# Editing a nanobody against a glutaredoxin-like protein

How can one small binding surface suit positive charge, negative charge and aromatic rings at once? That is the problem posed by this site on the glutaredoxin-like protein C5orf63 homolog from Nematocera. A loop rich in arginine and histidine, which also carries a phenylalanine and a tryptophan, lies beside strands bearing threonines and glutamates.

Target sequence: MRRVFPWSCRRHSHRGKPTVTLFSTEACTLCHDVVQELQPFQERIELEVVDIGRKENVRFLRLYRYDIPVIFLNGEFISEHRLNLQLFRRKLEEFELYE

Starting nanobody: QVQLVESGGGLVQAGDSLRLACAASGITDDIFSMGWFRQAPGKEREYIARISLPSGNAYYADSVKGRYTISRDNAKNTAYLQMNSLKPEDTANYYCAARDGFGAAVRESDYDYWGQGTQVTVSS

Predicted structure:
């Protein structure tokens, strides 16, 4: 089943550099790999790392603890466990065409 | 809908500190980020800071970087702006704003909800 972004956004208007949301923990080696794979895109995205191990983020722990890294682009699910780089590039290019 | 109410403004002396608060109420589950703008008389609204509610990442305009700190308390749906080393040129009406969309939100048009403002006056 396709993942849905846990933060509801009633408006789907997206302005400015797109937001990449990465659900992660400090100890997650695969999550660190995703951050490195995203480095070439740093001028085209705004990376938001959400540490699900912090207590203010406990609601995400139930959703993602066994599936991290979980990656969204502007609230659209991209992949879990690994970055699907091909899909990510395609979706990023689609967003940039509308700018 | 979302209502934003700013508080904490007032008259202070140059070099003083001041802490503004912005309380969000209504249907706030959709708020992704909150920010602060200011408007001096005769000038356009100036972006000064924003914070992402999911990540806690804070971002600042160059004009205030190093002097202002934005923070959040998600349990209270409140964003705070700590302003240190205040200068007379910081005198302005300060507005809280909130956004329920994605993307880097640095322009006035990027924000969906606005407070009524709180006045900060810094005398020399």

Residues are numbered sequentially along each chain, not by an antibody scheme. Of the nanobody's three binding loops, CDR1 starts near target Trp7, CDR2 faces target Glu46 and Glu48, and CDR3 runs along the basic loop. Every structure and every change in binding described here is a prediction, not a measurement.

## Trial 1: Phe32 to Tyr, Arg99 to Phe, Arg107 to Ser

Phe32 in CDR1 rests against target Phe5, Trp7 and Thr19. In CDR3, Arg99 lies against the similarly charged target Arg15, which Arg107 only grazes.

The modelled interface improves, and all three edits enter the running best. Tyr32 keeps its neighbours, reaches target Glu48 and hydrogen-bonds to target Thr21. Phe99 meets target Arg11 and Ser13, while Ser107 has no lasting partner. The added hydroxyl and reduced charge repulsion may both help, but their effects cannot be separated.

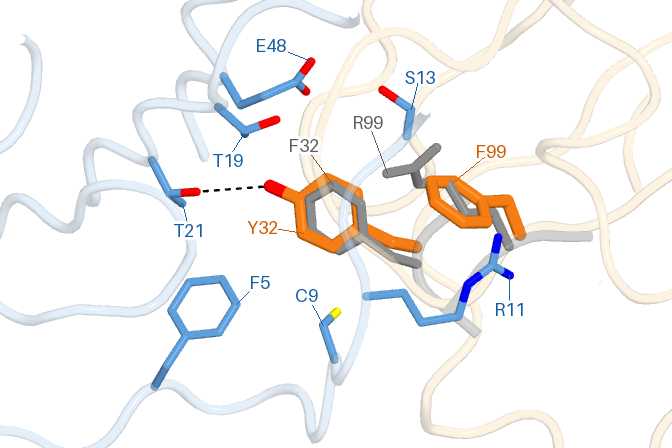
Phe32 to Tyr and Arg99 to Phe near target Trp7, Arg11 and Thr21, with old side chains gray, new ones orange and target residues blue. These views use one predicted model apiece and draw its polar contacts as dashes; a bond that most other predictions lack is treated as absent in the text.

## Trial 2: Ser55 to Asp, Phe102 to Leu

Ser55 in CDR2 hydrogen-bonds to target Glu48. Phe102 in CDR3 nestles among target Phe5, Cys9, His12, Thr19, Asn74 and Gly75.

The variant ranks far lower than the running best and has no reliable binding geometry. Aspartate probably repels the glutamate, and leucine may fill the ring's space poorly.

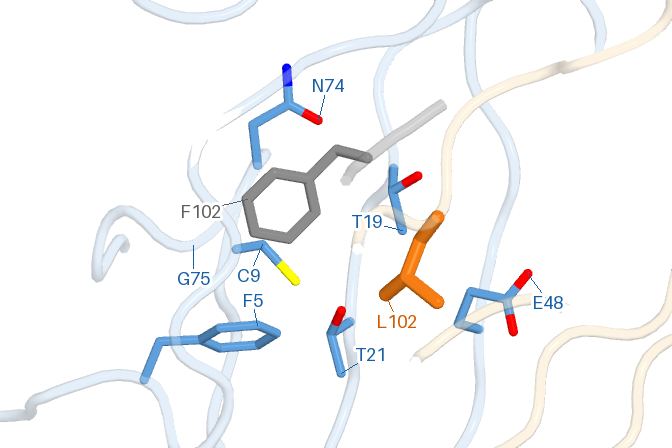
Phe102 to Leu, overlaid on the earlier pose, with target Phe5, Thr19 and Asn74.

## Trial 3: Ser52 to Gly, Phe102 to Tyr

Ser52 offers another CDR2 hydrogen bond to target Glu48. Phe102, besides its ring contacts, pairs its backbone with those of target Arg11 and Ser13.

The modelled interface deteriorates sharply, leaving the new contacts uncertain. Glycine removes a bonding hydroxyl, while tyrosine adds one where it may not fit. Either could be responsible.

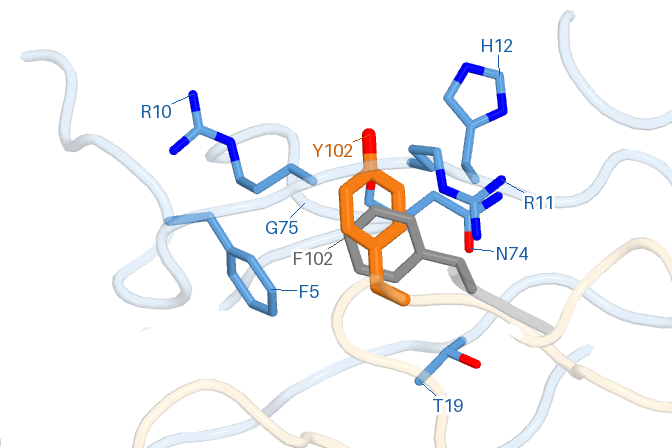
Phe102 to Tyr among target Phe5, His12, Thr19 and Asn74.

## Trial 4: Ser52 to Asn, Ala104 to Ser, Asp110 to Asn

Ser52 bonds to target Glu48. In CDR3, the Ala104 backbone bonds to target Ser13, and Asp110 engages target Arg11, Ser13 and His14.

This combination ranks far lower and cannot be placed with confidence. Losing a negative charge beside the basic loop is one plausible cause, though no edit is tested alone.

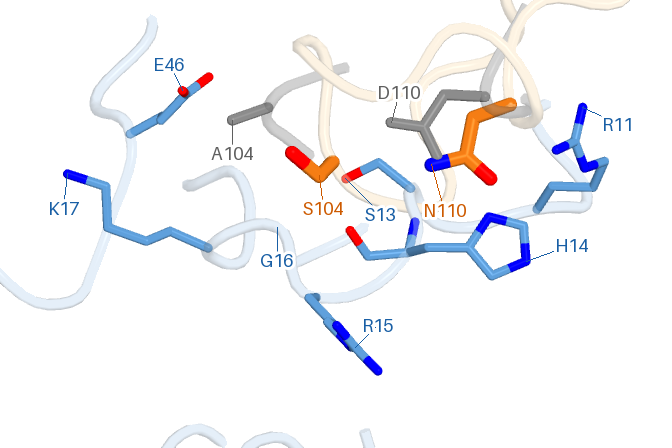
Asp110 to Asn and Ala104 to Ser, overlaid on the earlier pose, with target Arg11, Ser13 and His14.

## Trial 5: Asn57 to Leu, Asp112 to Asn

The binder's Asn57, in CDR2, touches target Glu48 and bonds to the backbone of target Leu47. Asp112 in CDR3 forms a salt bridge with target Arg11.

A large deterioration of the modelled interface follows, with no dependable pose. Leucine's side chain cannot hydrogen-bond and asparagine cannot form a salt bridge, so two polar links are probably weakened.

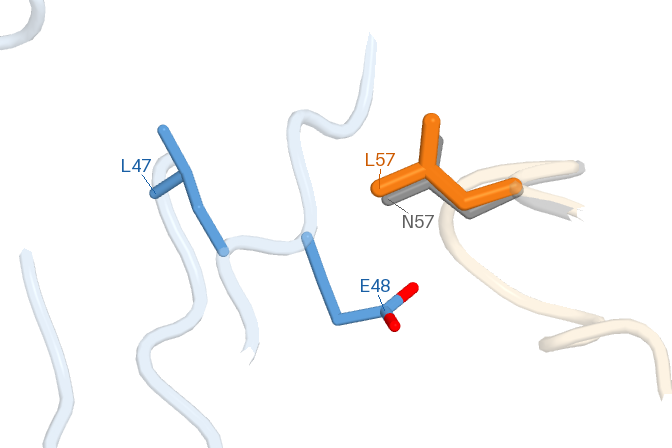
Asn57 to Leu, overlaid on the earlier pose, with target Leu47 and Glu48.

## Trial 6: Gly103 to Phe

Gly103 in CDR3 hydrogen-bonds through its backbone to target Thr19.

The design ranks lower. Phe103 meets target Trp7, Cys9 and His12, but the nanobody shifts, and its Tyr32 loses target Thr21 and Glu48 while gaining target Phe60. The new packing apparently fails to repay the disturbed hydrogen bonds.

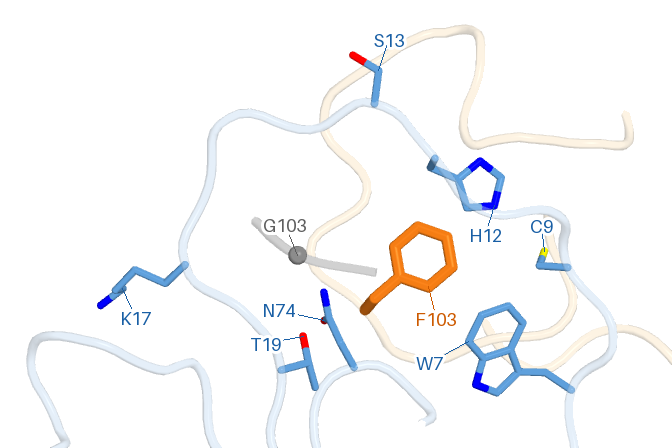
Gly103 to Phe with target Trp7, Cys9, His12 and Thr19.

## Trial 7: Ser55 to Gly, Asp100 to Glu, Gly103 to Pro

Ser55 bonds to target Glu48 and Gly103 to target Thr19, while Asp100 in CDR3 forms a salt bridge with target Arg10.

The modelled interface deteriorates, and its geometry is unclear. Glutamate preserves the charge, but the missing serine hydroxyl or proline's constrained backbone could cost hydrogen bonds.

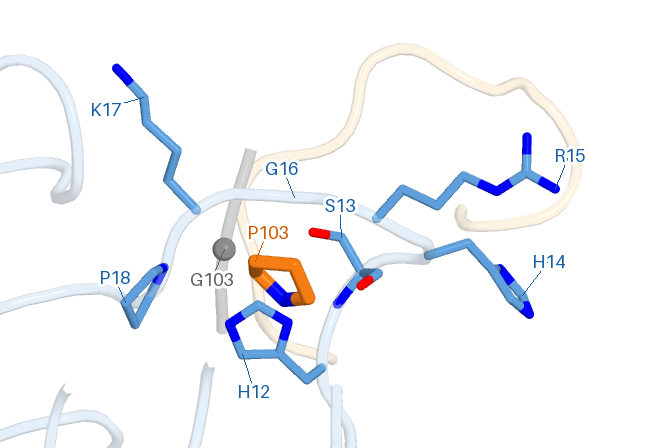
Gly103 to Pro, overlaid on the earlier pose, beside target His12 through Pro18.

## Trial 8: Asp29 to Leu, Ser52 to Thr

Asp29 in CDR1 only brushes target Trp7, whereas Ser52 bonds to target Glu48.

The pair ranks far lower, without a trustworthy pose. Threonine's extra methyl group might misalign the hydroxyl, although a cost from removing the aspartate is also possible.

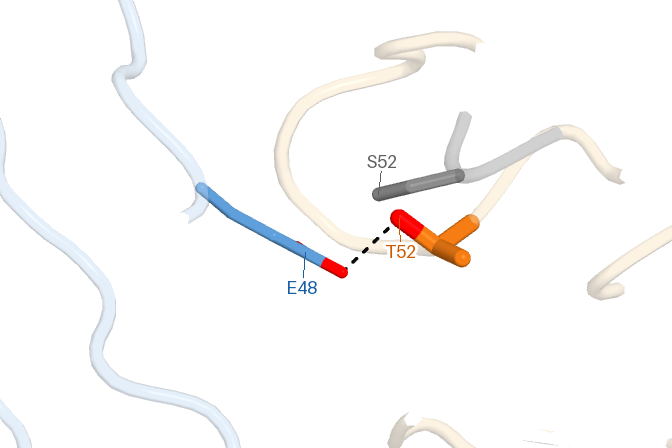
Ser52 to Thr beside target Glu48.

## Trial 9: Pro54 to Phe, Asn57 to His

Pro54 in CDR2 sits against target Trp7 and Val50, and the binder's Asn57 contacts target Leu47 and Glu48.

Here the modelled interface deteriorates greatly, and no clear placement emerges. Two larger rings may crowd the target strand, or CDR2 may need proline's rigidity.

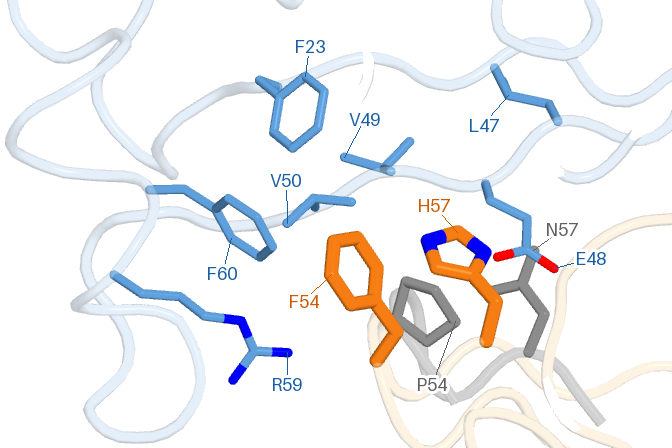
Pro54 to Phe and Asn57 to His with target Leu47, Glu48, Val50 and Phe60.

## Trial 10: Gly103 to Leu

Gly103, with its backbone bond to target Thr19, now receives a branched aliphatic side chain.

The result ranks far lower, and its contacts cannot be assigned. As with phenylalanine, replacing glycine may disfavor the backbone shape that makes this bond in the running best.

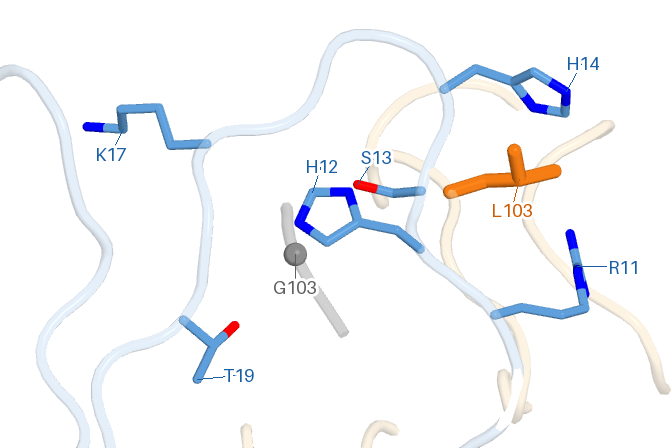
Gly103 to Leu, overlaid on the earlier pose, with target His12, Lys17 and Thr19.

## Trial 11: Tyr32 to Leu, Ala104 to Thr, Asp110 to Gln

Tyr32 contacts target Phe5, Trp7, Thr19, Thr21 and Glu48. Ala104 and Asp110 hold the target loop around Ser13.

The modelled interface deteriorates severely and the pose is uncertain. Losing an aromatic ring, adding a branched side chain and removing a charge could each contribute.

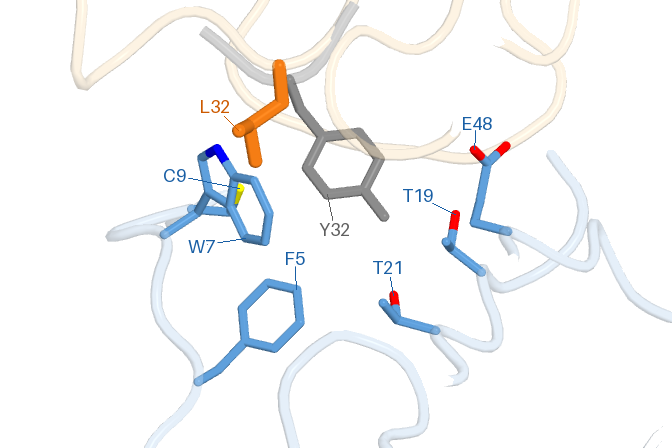
Tyr32 to Leu, overlaid on the earlier pose, with target Phe5, Trp7 and Thr21.

## Trial 12: Ser55 to Asp, Asp100 to Gln, Asp110 to Glu

Ser55 bonds to target Glu48, Asp100 pairs with target Arg10, and Asp110 bonds to target Arg11 and His14.

This variant also ranks far lower, with no convincing placement. Both designs containing Asp55 fare badly, which suggests repulsion from target Glu48 without isolating it.

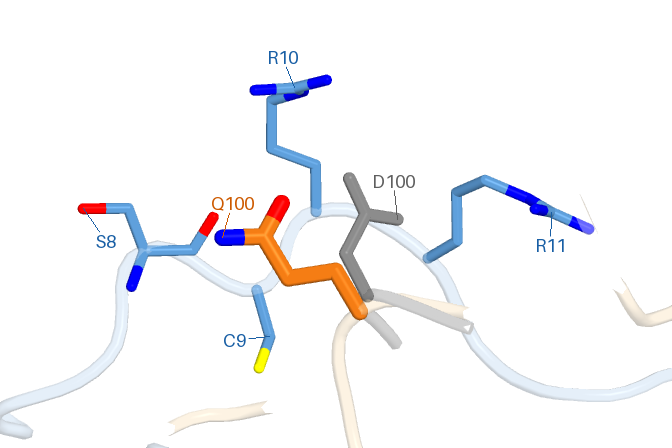
Asp100 to Gln, overlaid on the earlier pose, with target Arg10 and Arg11.

## Trial 13: Ser52 to Asn, Ala104 to Arg

Ser52 bonds to target Glu48, while Ala104 reaches target Ser13 only through its backbone.

The design ranks higher and becomes the running best. Asn52 keeps the bond to target Glu48 and also lies against it. Arg104 forms a salt bridge with target Glu46 and bonds to the backbone of target Arg15. Fuller engagement of the glutamates seems to outweigh losses elsewhere, including Tyr32's bond to target Thr21. Asn52 also appeared in trial 4, so a poor combination need not condemn each of its edits.

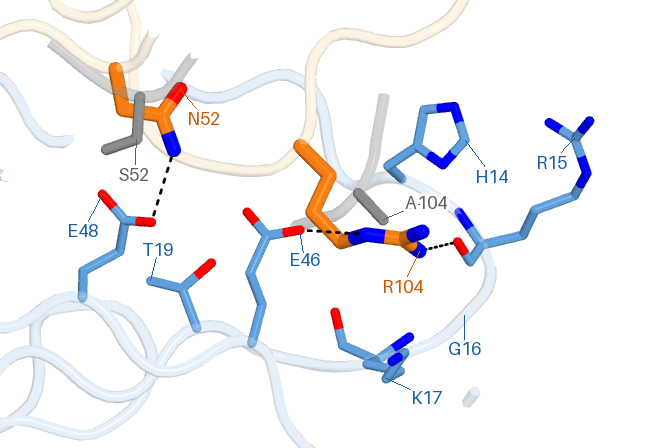
Ala104 to Arg and Ser52 to Asn with target Arg15, Glu46 and Glu48.

## Trial 14: Asp100 to Leu, Gly103 to Trp

Asp100 still pairs with target Arg10, but Gly103 now only skims target Thr19.

The ranking is essentially unchanged, so neither edit is kept. Leu100 grazes target Ser8, and Trp103 lies against target Cys9, Arg11 and His14. Bulk at position 103 may be tolerable once its backbone bond is gone, or the edits may offset each other.

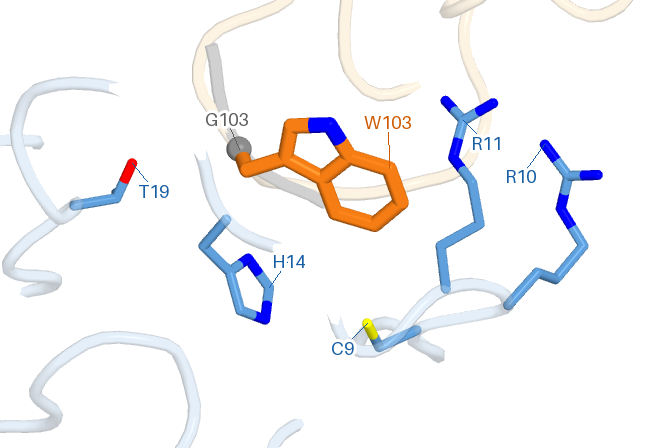
Gly103 to Trp with target Cys9, Arg11 and His14.

## Trial 15: Tyr32 to Lys

In the running best, Tyr32 leans on target Trp7 and hydrogen-bonds to target Glu48.

The modelled interface deteriorates steeply, leaving no reliable pose. Although lysine could in principle pair with the glutamate, an aromatic ring beside the tryptophan appears to matter more.

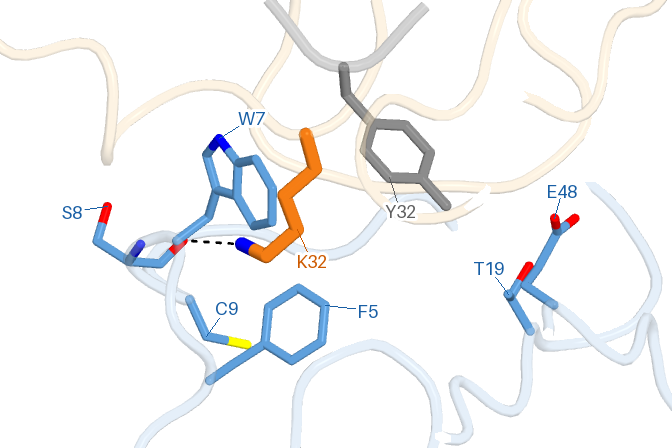
Tyr32 to Lys with target Phe5, Trp7 and Glu48.

## Trial 16: Arg50 to Lys, Pro54 to Ile, Val106 to Ile

Arg50 in CDR2 forms a salt bridge with target Glu46, and Pro54 contacts target Trp7, Val50 and Asn57. Val106 in CDR3 has no consistent partner.

The trio ranks far lower, with unresolved contacts. Lysine keeps the charge but lacks arginine's reach and bonding geometry, and isoleucine may reshape CDR2.

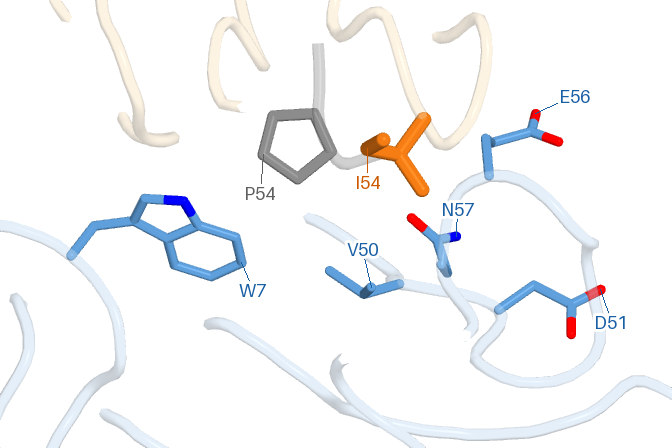
Pro54 to Ile with target Trp7, Val50 and Asn57.

## Trial 17: Pro54 to Thr, Ser55 to Val, Asp110 to Tyr

Pro54 rests on target Trp7 and Val50, Ser55 bonds to target Glu48, and Asp110 now makes only glancing contact with target His12.

The modelled interface deteriorates heavily, and the placement is doubtful. Loss of the proline is again a suspect, as are the missing serine hydroxyl and negative charge.

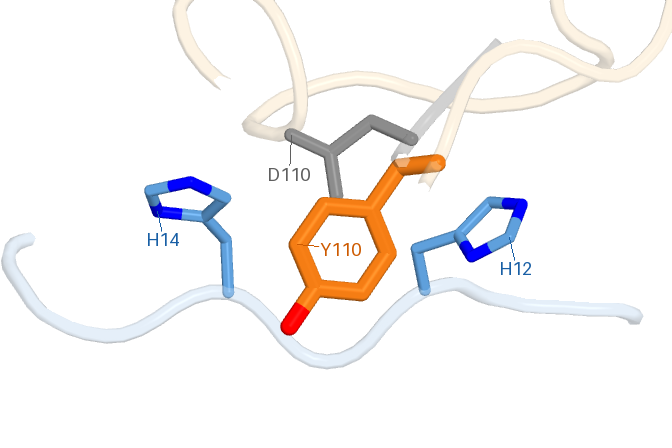
Asp110 to Tyr, overlaid on the earlier pose, with target His12 and His14.

## Trial 18: Asp100 to Val

Asp100, the salt-bridge partner of target Arg10, becomes a small, branched, nonpolar residue.

The design ranks far higher and takes over as the running best. Target Arg10 now bonds to the backbones of binder Val100, Gly101 and Asp30, and Asp30 supplies a salt bridge to it. Valine's preference for an extended backbone may set up this arrangement, in which the arginine still has an acidic partner.

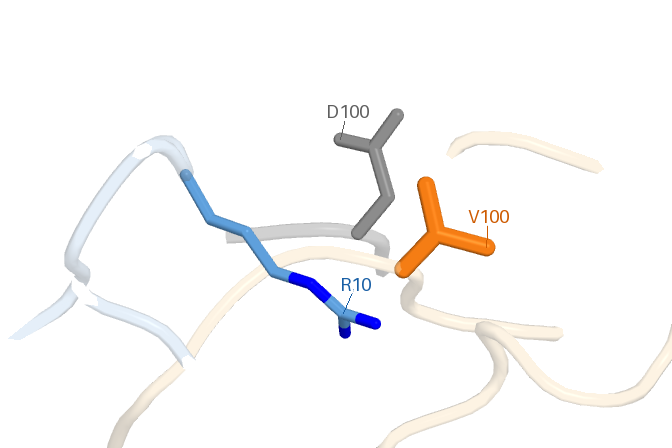
Asp100 to Val beside target Arg10.

## Trial 19: Asn52 to Lys

Asn52 lies against target Glu48 and hydrogen-bonds to it.

The edit ranks far lower. Lys52 still touches target Glu48, but bonds instead to target Thr19 and forms a salt bridge with target Glu46. Binder Arg104 loses contacts with target Ser13 and Lys17. Lysine probably competes for a glutamate already served by binder Arg50 and Arg104.

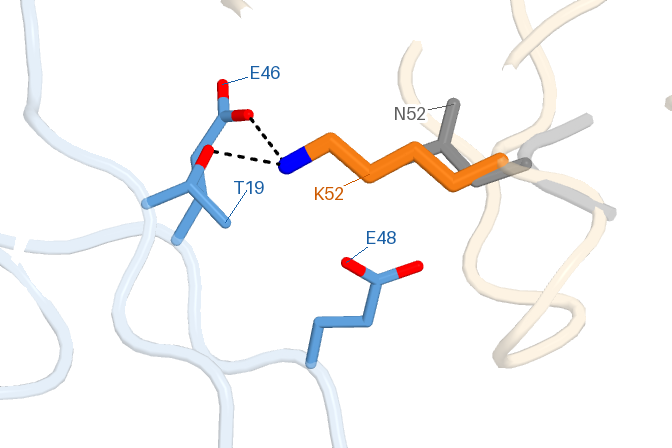
Asn52 to Lys with target Thr19, Glu46 and Glu48.

## The resulting design

The overall best is the design from trial 18. It carries Phe32 to Tyr, Ser52 to Asn, Arg99 to Phe, Asp100 to Val, Ala104 to Arg and Arg107 to Ser. It ranks far higher than the start, and its interface is predicted with confidence.

Final sequence: QVQLVESGGGLVQAGDSLRLACAASGITDDIYSMGWFRQAPGKEREYIARINLPSGNAYYADSVKGRYTISRDNAKNTAYLQMNSLKPEDTANYYCAAFVGFGRAVSESDYDYWGQGTQVTVSS

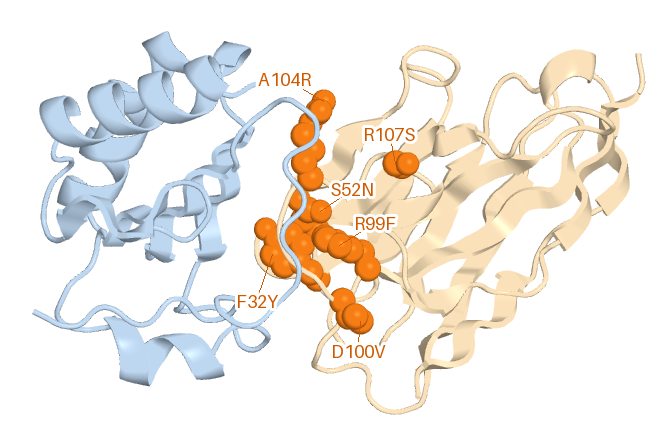
The whole final complex, with the target pale blue, the binder pale orange and side chains that differ from the start as orange spheres.

## What this target wants from a binder

At the acidic strand, the predictions favor treating the two glutamates differently. Target Glu46 takes positive partners, binder Arg50 and Arg104. Target Glu48 takes neutral hydrogen-bond donors, binder Asn52, Ser55, Asn57 and Tyr59. Around target Trp7, the favored side chains are rings: binder Tyr32, Pro54 and Phe102.

Along the basic loop, the predictions favor backbone hydrogen bonds from CDR3, supported by binder Asp30, Asp110 and Asp112 facing target Arg10, Arg15 and Arg11 respectively. More acid is not always better, since valine outranks aspartate at binder position 100.

The clearest things to avoid are lysine at binder positions 32 and 52, and leucine or phenylalanine at 103 while its backbone bonds to target Thr19. Less certainly, because the evidence comes from combined edits, the predictions also disfavor an acid at binder position 55 and replacement of Pro54, Phe102 or Asp110.